Biochemist: A tyrosine on a proline-rich loop marks this site on metalloproteinase inhibitor 2, the target of a 64-residue minibinder.

The target sequence is: MGAAARSLRLALGLLLLATLLRPADACSCSPVHPQQAFCNADVVIRAKAVSEKEVDSGNDIYGNPIKRIQYEIKQIKMFKGPDKDIEFIYTAPSSAVCGVSLDVGGKKEYLIAGKAEGDGKMHITLCDFIVPWDTLSTTQKKSLNHRYQMGCECKITRCPMIPCYISSPDECLWMDWVTEKNINGHQAKFFACIKRSDGSCAWYRGAAPPKQEFLDIEDP

The starting binder is: QSIIEIIKRQLRYYERELEEYEREGDPENAVMIAFHKEMIEIAKEALRNPELREIWKRQYEAQQ

In silico complex, binder last:
Amino acid sequence: MGAAARSLRLALGLLLLATLLRPADACSCSPVHPQQAFCNADVVIRAKAVSEKEVDSGNDIYGNPIKRIQYEIKQIKMFKGPDKDIEFIYTAPSSAVCGVSLDVGGKKEYLIAGKAEGDGKMHITLCDFIVPWDTLSTTQKKSLNHRYQMGCECKITRCPMIPCYISSPDECLWMDWVTEKNINGHQAKFFACIKRSDGSCAWYRGAAPPKQEFLDIEDP
Amino acid sequence: QSIIEIIKRQLRYYERELEEYEREGDPENAVMIAFHKEMIEIAKEALRNPELREIWKRQYEAQQ
């Protein structure tokens, strides 16, 4: 009874723990530059998550309930989106279906990019640009005000291996992966792709005075 | 558009980007500067070498 029963209970406990600790299926996302994430988003805010709850969001085409996580947020700043503060954001219930987990009830602030749904509801996924505010570079924080929006006329093309090609003058090649093996490299942290006066696009850090037509709010 | 014109466009892109990085004067750009200089030399060699142009052509077509 003792040793055999304890071993069985430990084995069962380890099996149950392994199933509970199984890595969540990764939501597959193509990496994007922060500027491109800003341009793709309908809403970009600085906010903190106050609380969370599971809610019903109607039914799928088979009649099954669609569950979502509703985060109550406190919006600190709106960079892109409607004039009205966002009070709630919505995501899928688990990371296996691209749901986002935010720390609630604390002091942690986030940059949150997402899509607007019908009735103005903001939806977020693991493929959206969502990071703790304090992990952003100073340049990224300043670029959220105007510079990323100015760059939405340009295209940012990821370079996964060399050689990479632009198809048109309005493209910038995002090369952090090939140069640094890190999608959060130099171009992601410090540069925006901005249109020159001749209509072509280039990477600018914000101290590029020959393009005086491009105002950079980083230098007040 | 011919592969030579595509390579020339890419060469001009790297040259203009290198100029922007060098103008910034930031020592943290050293990796990007070195990389763009290498890409310029590779593109110039491809303009001189038909076998290299065929490699660039195949990769360009795979990206379309």
């Amino acid at each position: 009874m003792g040793a055999a029963a304890r071993s069985l209970r430990l084995a069962l406990g380890l099996l149950l723990l392994a199933t509970l600790l199984r890595p969540a299926d990764a939501c597959s996302c193509s990496p994007v530059h922060p500027q491109q994430a800003f341009c793709n988003a309908d809403v970009v805010i600085r906010a903190k998550a106050v609380s969370e709850k599971e809610v019903d969001s109607g039914n799928d085409i088979y009649g099954n309930p669609i569950k979502r996580i509703q985060y109550e947020i406190k919006q600190i700043k709106m960079f892109k989106g409607p004039d009205k503060d966002i009070e709630f954001i919505y995501t899928a219930p688990s990371s296996a279906v691209c749901g986002v987990s935010l720390d609630v009830g604390g002091k942690k602030e986030y940059l949150i990019a997402g899509k607007a749904e019908g009735d103005g509801k903001m939806h977020i996924t693991l493929c959206d640009f969502i990071v703790p505010w304090d992990t952003l570079s100073t340049t990224q924080k300043k670029s959220l005000n105007h510079r990323y929006q100015m760059g939405c006329e340009c295209k940012i093309t990821r370079c996964p291996m060399i050689p990479c090609y632009i198809s048109s003058p309005d493209e910038c090649l995002w090369m952090d992966w090939v140069t640094e093996k890190n999608i959060n490299g130099h171009q992601a942290k410090f540069f925006a792709c901005i249109k020159r006066s001749d209509g072509s696009c280039a990477w600018y850090r914000g101290a590029a005075p020959p393009k005086q037509e491009f105002l950079d709010i980083e230098d007040p | 558009q011919s592969i030579i014109e595509i390579i020339k466009r890419q060469l001009r892109y790297y040259e203009r980007e290198l100029e922007e990085y060098e103008r910034e004067g930031d020592p943290e750009n050293a990796v990007m500067i070195a990389f763009h200089k290498e890409m310029i030399e590779i593109a110039k060699e491809a303009l001189r070498n038909p076998e290299l142009r065929e490699i660039w052509k195949r990769q360009y077509e795979a990206q379309q």

How do they meet?

Structural biologist: That is the target's Tyr165, which lies against the binder's first and third helices. The second helix reaches the target's Ile162, Met175 and Val178, while charged binder residues meet its Arg196, Asp198 and Arg205. Every structure and outcome here is a computed prediction, not a measurement. Each variant is compared with the baseline, the best design so far.

Biochemist: What does Asn29→Ser do in the binder's second helix?

Structural biologist: Asn29 only grazes the target's Phe191 and Arg205. With serine, the modelled interface improves, and the mutation joins the baseline. Ser29 just brushes Phe191, so the contacts leave the gain unexplained.

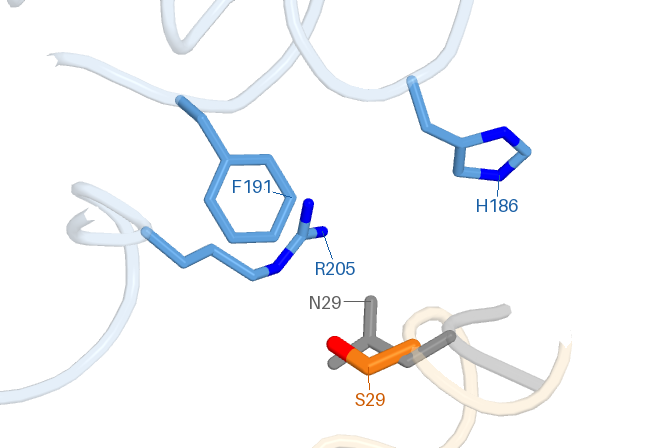
Asn29→Ser, with the old side chain in gray, the new one in orange, and the target's His186, Phe191 and Arg205 in blue. Throughout, dashed lines are the polar contacts of just the one model drawn; only those that persist from model to model count as bonds in the text.

Biochemist: And next door, Glu28→Asp?

Structural biologist: In the baseline, Glu28 forms a salt bridge with the target's Arg205. This variant is less likely to bind, by the model, so glutamate stays. Asp28 keeps the bridge and makes a backbone hydrogen bond to the target's His186. The charge is unchanged, which suggests that the shorter side chain fits less well.

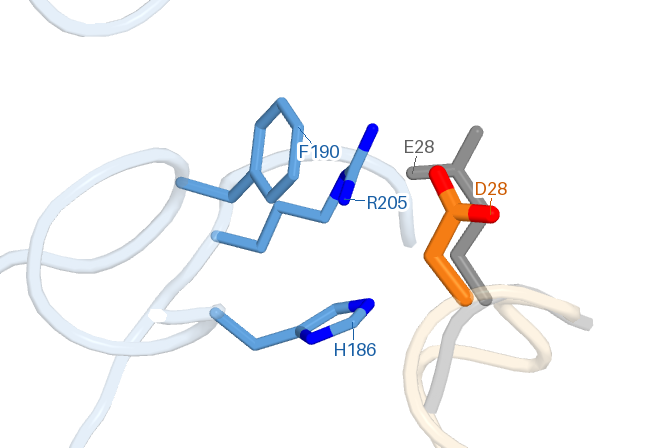
Glu28→Asp beside the target's His186, Phe190 and Arg205.

Biochemist: What about Glu24→Ile in the first helix?

Structural biologist: Glu24 rests against the target's Arg205. The modelled interface deteriorates, and the mutation is dropped. Ile24 only skims the target's Phe191 and Arg205, while the binder's Asp26 stops packing against Arg205 and its Glu20 loses a salt bridge to the target's Arg196. A branched hydrocarbon probably suits this charged neighborhood less well than an acid.

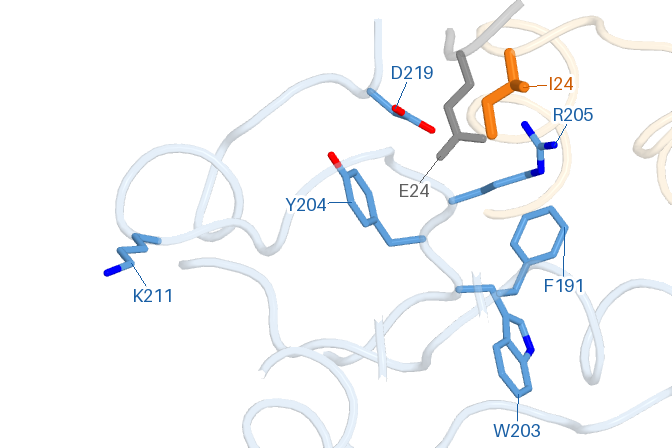
Glu24→Ile with nearby target residues, including Phe191, Trp203, Tyr204 and Arg205.

Biochemist: How does Tyr13→Arg fare, in the same helix?

Structural biologist: Tyr13 packs against the target's Ile166 and Leu173 and hydrogen-bonds to the Leu173 backbone. By the model, the variant is far less likely to bind, so tyrosine remains. No reliable placement emerges from which to read new contacts. Plausibly, a flexible, charged side chain cannot replace a ring against those nonpolar residues.

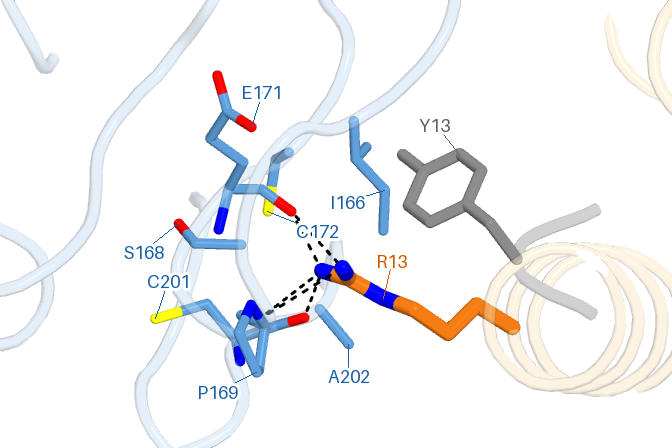
Tyr13→Arg with target residues including Ile166, Glu171 and Cys172.

Biochemist: And its neighbor, Tyr14→Met?

Structural biologist: Tyr14 lies against the target's Met175. Here the modelled interface deteriorates, leaving the baseline as it is. Met14 finds no consistent partner on the target. Being hydrophobic is apparently not enough, and a rigid ring may fill this space better than a flexible chain.

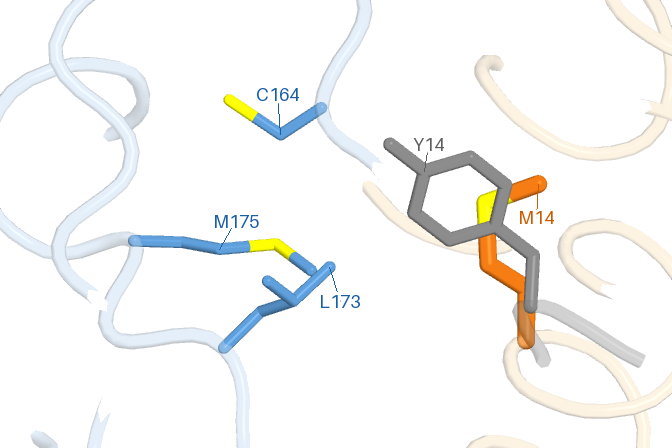
Tyr14→Met near the target's Cys164, Leu173 and Met175.

Biochemist: What happens with Arg9→Trp, earlier in that helix?

Structural biologist: Arg9 donates a hydrogen bond to the backbone of the target's Ile166. Tryptophan makes the design less likely to bind, by the model, and is not kept. Its ring lies along the target's Ile166, Ser167, Ser168 and Pro169. Covering this partly polar stretch may not repay the lost hydrogen bond.

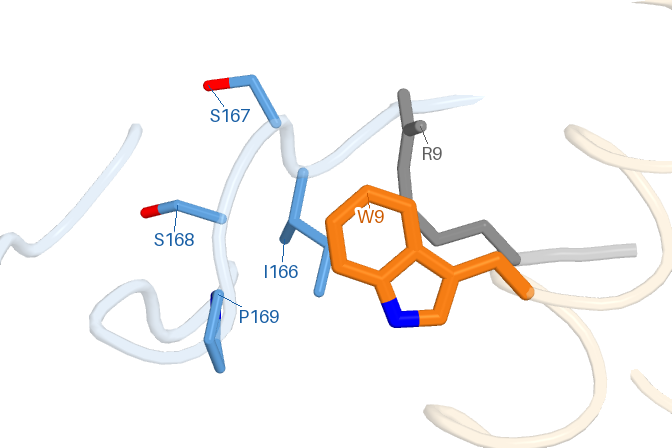
Arg9→Trp alongside the target's Ile166, Ser167, Ser168 and Pro169.

Biochemist: Back in the second helix, what does Glu28→Met do?

Structural biologist: It removes the glutamate that pairs with the target's Arg205. The modelled interface improves, so Met28 joins Ser29 in the baseline. Methionine packs against the target's Phe190, Phe191 and Arg205, and the binder's Val31 and Met32 gain contacts with the target's Thr179 and Phe191, respectively. A long nonpolar side chain seems to suit those aromatic rings. That apparently outweighs losses in the binder's first helix, where Arg9 and Tyr13 give up hydrogen bonds to the target backbone and Tyr14 leaves the target's Met175.

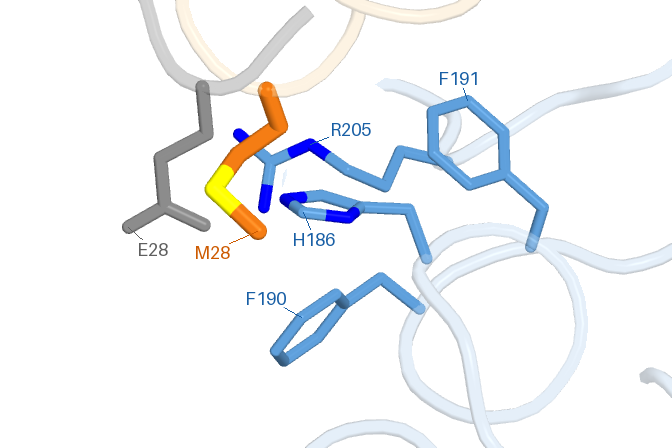
Glu28→Met among the target's His186, Phe190, Phe191 and Arg205.

Biochemist: What about Glu20→Gly in the first helix?

Structural biologist: Glu20 makes a salt bridge with the target's Arg196. By the model, this variant is less likely to bind, and it is set aside. Gly20 has no stable contact with the target. The missing bridge is the likely cost, and glycine may also loosen the helix.

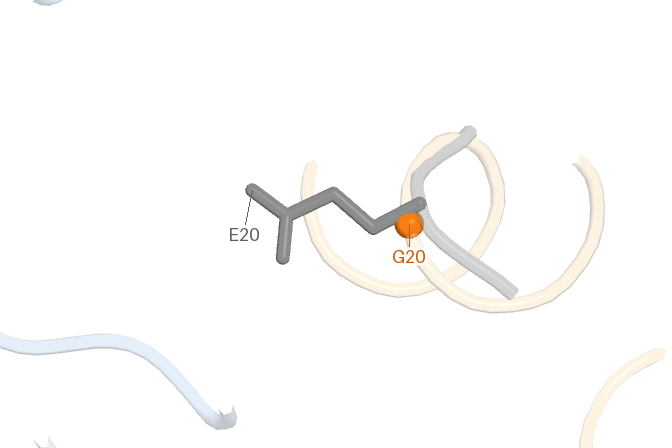
Glu20→Gly, with the old binder laid onto the new pose and no target residue close enough to draw.

Biochemist: And Tyr14→Lys?

Structural biologist: In the current baseline, Tyr14 hydrogen-bonds to the backbone of the target's Cys164. The modelled interface deteriorates sharply, and lysine is rejected. The variant cannot be positioned with confidence, so its contacts are unknown. My inference is that a charge is costly near the target's nonpolar Leu173 and Met175.

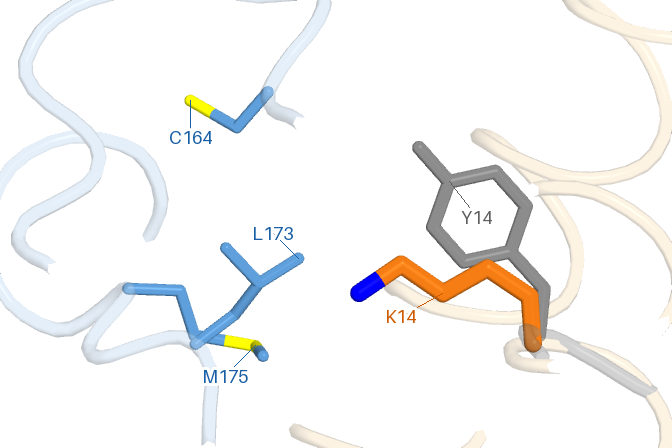
The Tyr14→Lys variant laid onto the earlier design's pose, with the target's Cys164, Leu173 and Met175.

Biochemist: What comes of Arg16→Ser, also in the first helix?

Structural biologist: Arg16 presses against the target's Arg196 despite their like charges, forms a salt bridge with its Asp198 and hydrogen-bonds to its Ser200. The serine variant is less likely to bind, by the model, so arginine stays. Ser16 makes no lasting target contact, although the binder's Gln64 gains a hydrogen bond to the target's Ser167. Arginine's attractions seem to be worth more than relief from the repulsion.

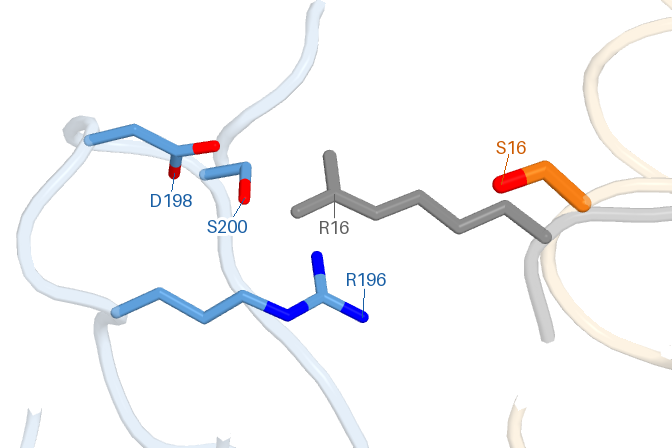
Arg16→Ser opposite the target's Arg196, Asp198 and Ser200.

Biochemist: And Arg16→Tyr?

Structural biologist: That replaces the same arginine, with its contacts to the target's Arg196, Asp198 and Ser200. Again the modelled interface deteriorates, and the baseline holds. Tyr16 packs against Arg196 and hydrogen-bonds to Asp198, but cannot form a salt bridge. Other contacts shift too, including loss of the bridge between the binder's Glu20 and the target's Arg196. Both replacements suggest that a positive charge reaching Asp198 matters.

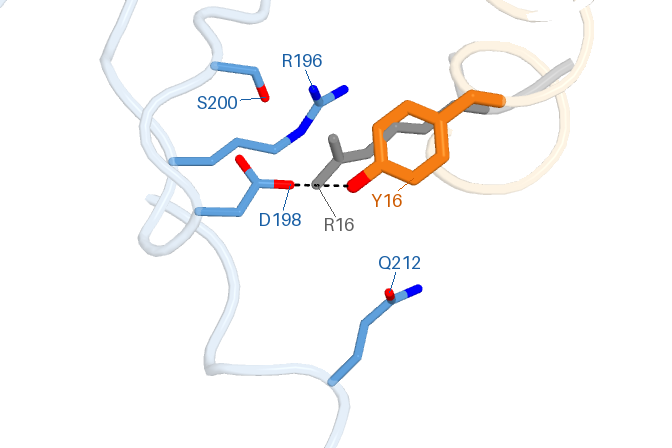
Arg16→Tyr with the target's Arg196, Asp198, Ser200 and Gln212.

Biochemist: In the third helix, what does Gln63→His do?

Structural biologist: Gln63 leans on the target's Tyr165. The variant is about as likely to bind as the baseline, by the model, and glutamine is retained. His63 touches the target's Pro160 instead, perhaps trading one loop contact for another of similar value.

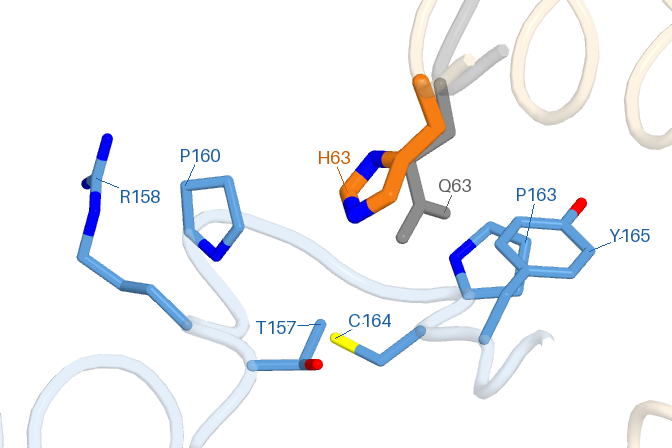
Gln63→His near target residues including Pro160, Pro163 and Tyr165.

Biochemist: How about Tyr14→Phe?

Structural biologist: This removes the hydroxyl from the tyrosine that hydrogen-bonds to the target's Cys164 backbone. By the model, the design is more likely to bind, and Phe14 enters the baseline. The ring settles against the target's Leu173, which the binder's Tyr13 no longer touches. Among other shifts, the binder's Met28, Glu38 and Met39 gain contacts with the target's His186, Ile162 and Cys164, respectively. Taken with methionine and lysine, this suggests that the position favors an aromatic ring, preferably without a polar tip.

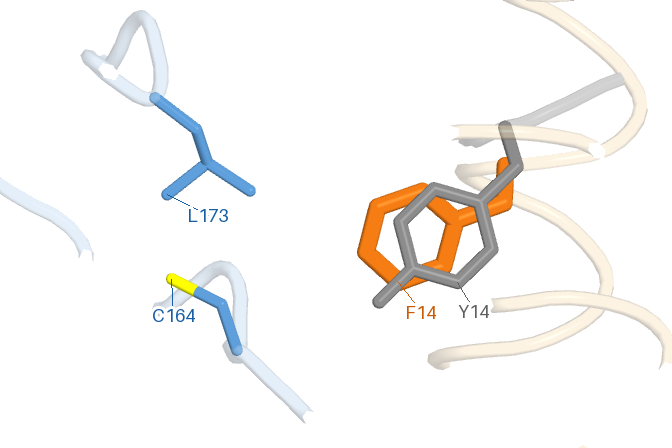
Tyr14→Phe beside the target's Cys164 and Leu173.

Biochemist: What happens with Tyr60→Arg in the third helix?

Structural biologist: Tyr60 packs against the target's Tyr165 and makes a backbone hydrogen bond to it. The modelled interface deteriorates greatly, so tyrosine stays. Arg60 still touches Tyr165, but the hydrogen bond is gone. Despite some new packing elsewhere, the binder's Glu17 loses its bridge to the target's Arg196, and its Met28 leaves the target's His186 and Phe191. Ring-to-ring packing may help seat the whole binder.

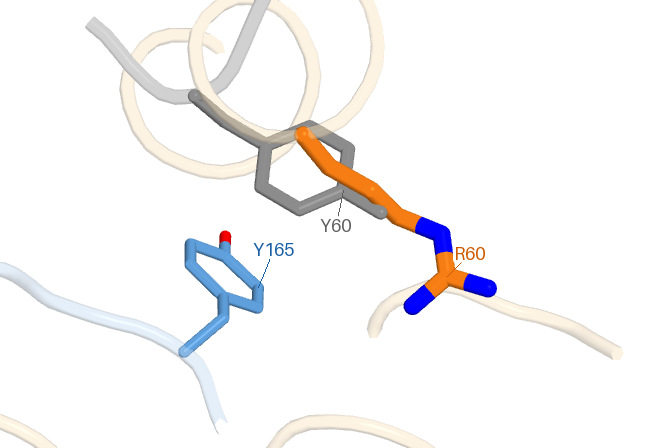
Tyr60→Arg next to the target's Tyr165.

Biochemist: And Phe35→Val in the second helix?

Structural biologist: Phe35 sits against the target's Ile162, Met175, Val178 and Thr179. With valine, the design is far less likely to bind, by the model, and the mutation is discarded. Val35 scarcely reaches that patch, and the binder shifts. Its Arg9 gains contacts from Ser167 to Pro169 on the target, but its Glu20 loses the target's Arg196, and its Met28 loses the target's His186 and Phe190. Valine is probably too small to fill the ring's place.

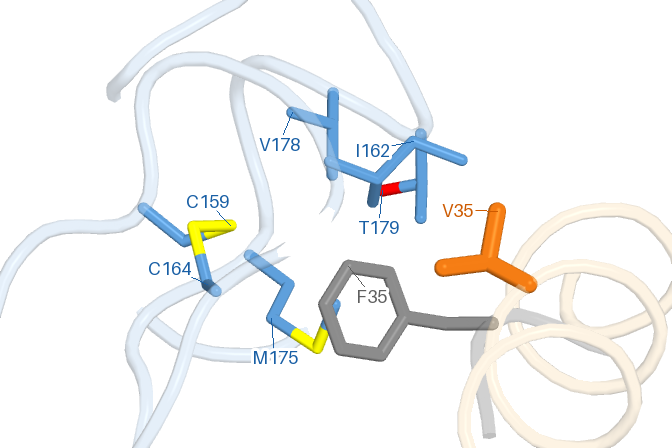
Phe35→Val with target residues including Ile162, Met175, Val178 and Thr179.

Biochemist: Which design comes out best overall?

Structural biologist: The one carrying Tyr14→Phe, Glu28→Met and Asn29→Ser. By the model, it is far more likely to bind than the starting design, and its interface is predicted with confidence.

Its sequence is: QSIIEIIKRQLRYFERELEEYEREGDPMSAVMIAFHKEMIEIAKEALRNPELREIWKRQYEAQQ

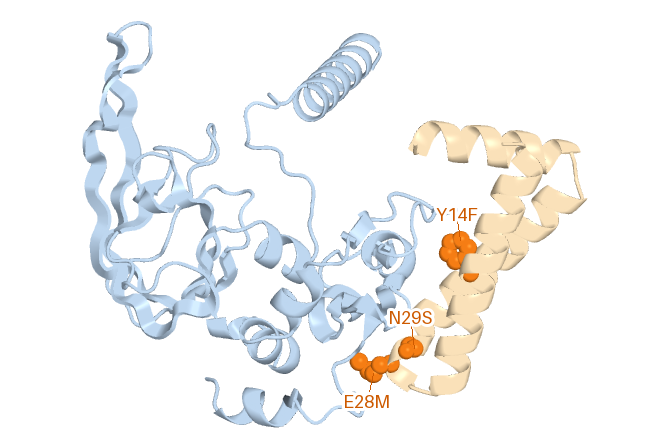
The whole final complex, with the target in pale blue, the binder in pale orange, and side chains that differ from the start as orange spheres.

Biochemist: So what does this target want from a binder?

Structural biologist: The predictions favor aromatic rings on its nonpolar surfaces: the binder's Tyr13 on the target's Ile166, Phe14 on Leu173, Tyr60 on Tyr165, and Phe35 in the patch around Ile162 and Met175. At binder position 28, they prefer a long nonpolar side chain reaching the target's Phe190 and Phe191. At 29, they prefer serine to asparagine, for no clear reason.

Around that packing, they favor complementary charges, with the binder's Arg16 facing the target's Asp198 and its Glu20 facing Arg196. The binder's Glu17 and Asp26 also form salt bridges, though no variant tests them directly. The predictions argue against putting a charge in place of the rings at 13, 14 or 60, shrinking Phe35, removing the charges at 16 or 20, or adding hydrophobic bulk indiscriminately, as with tryptophan at 9 or isoleucine at 24.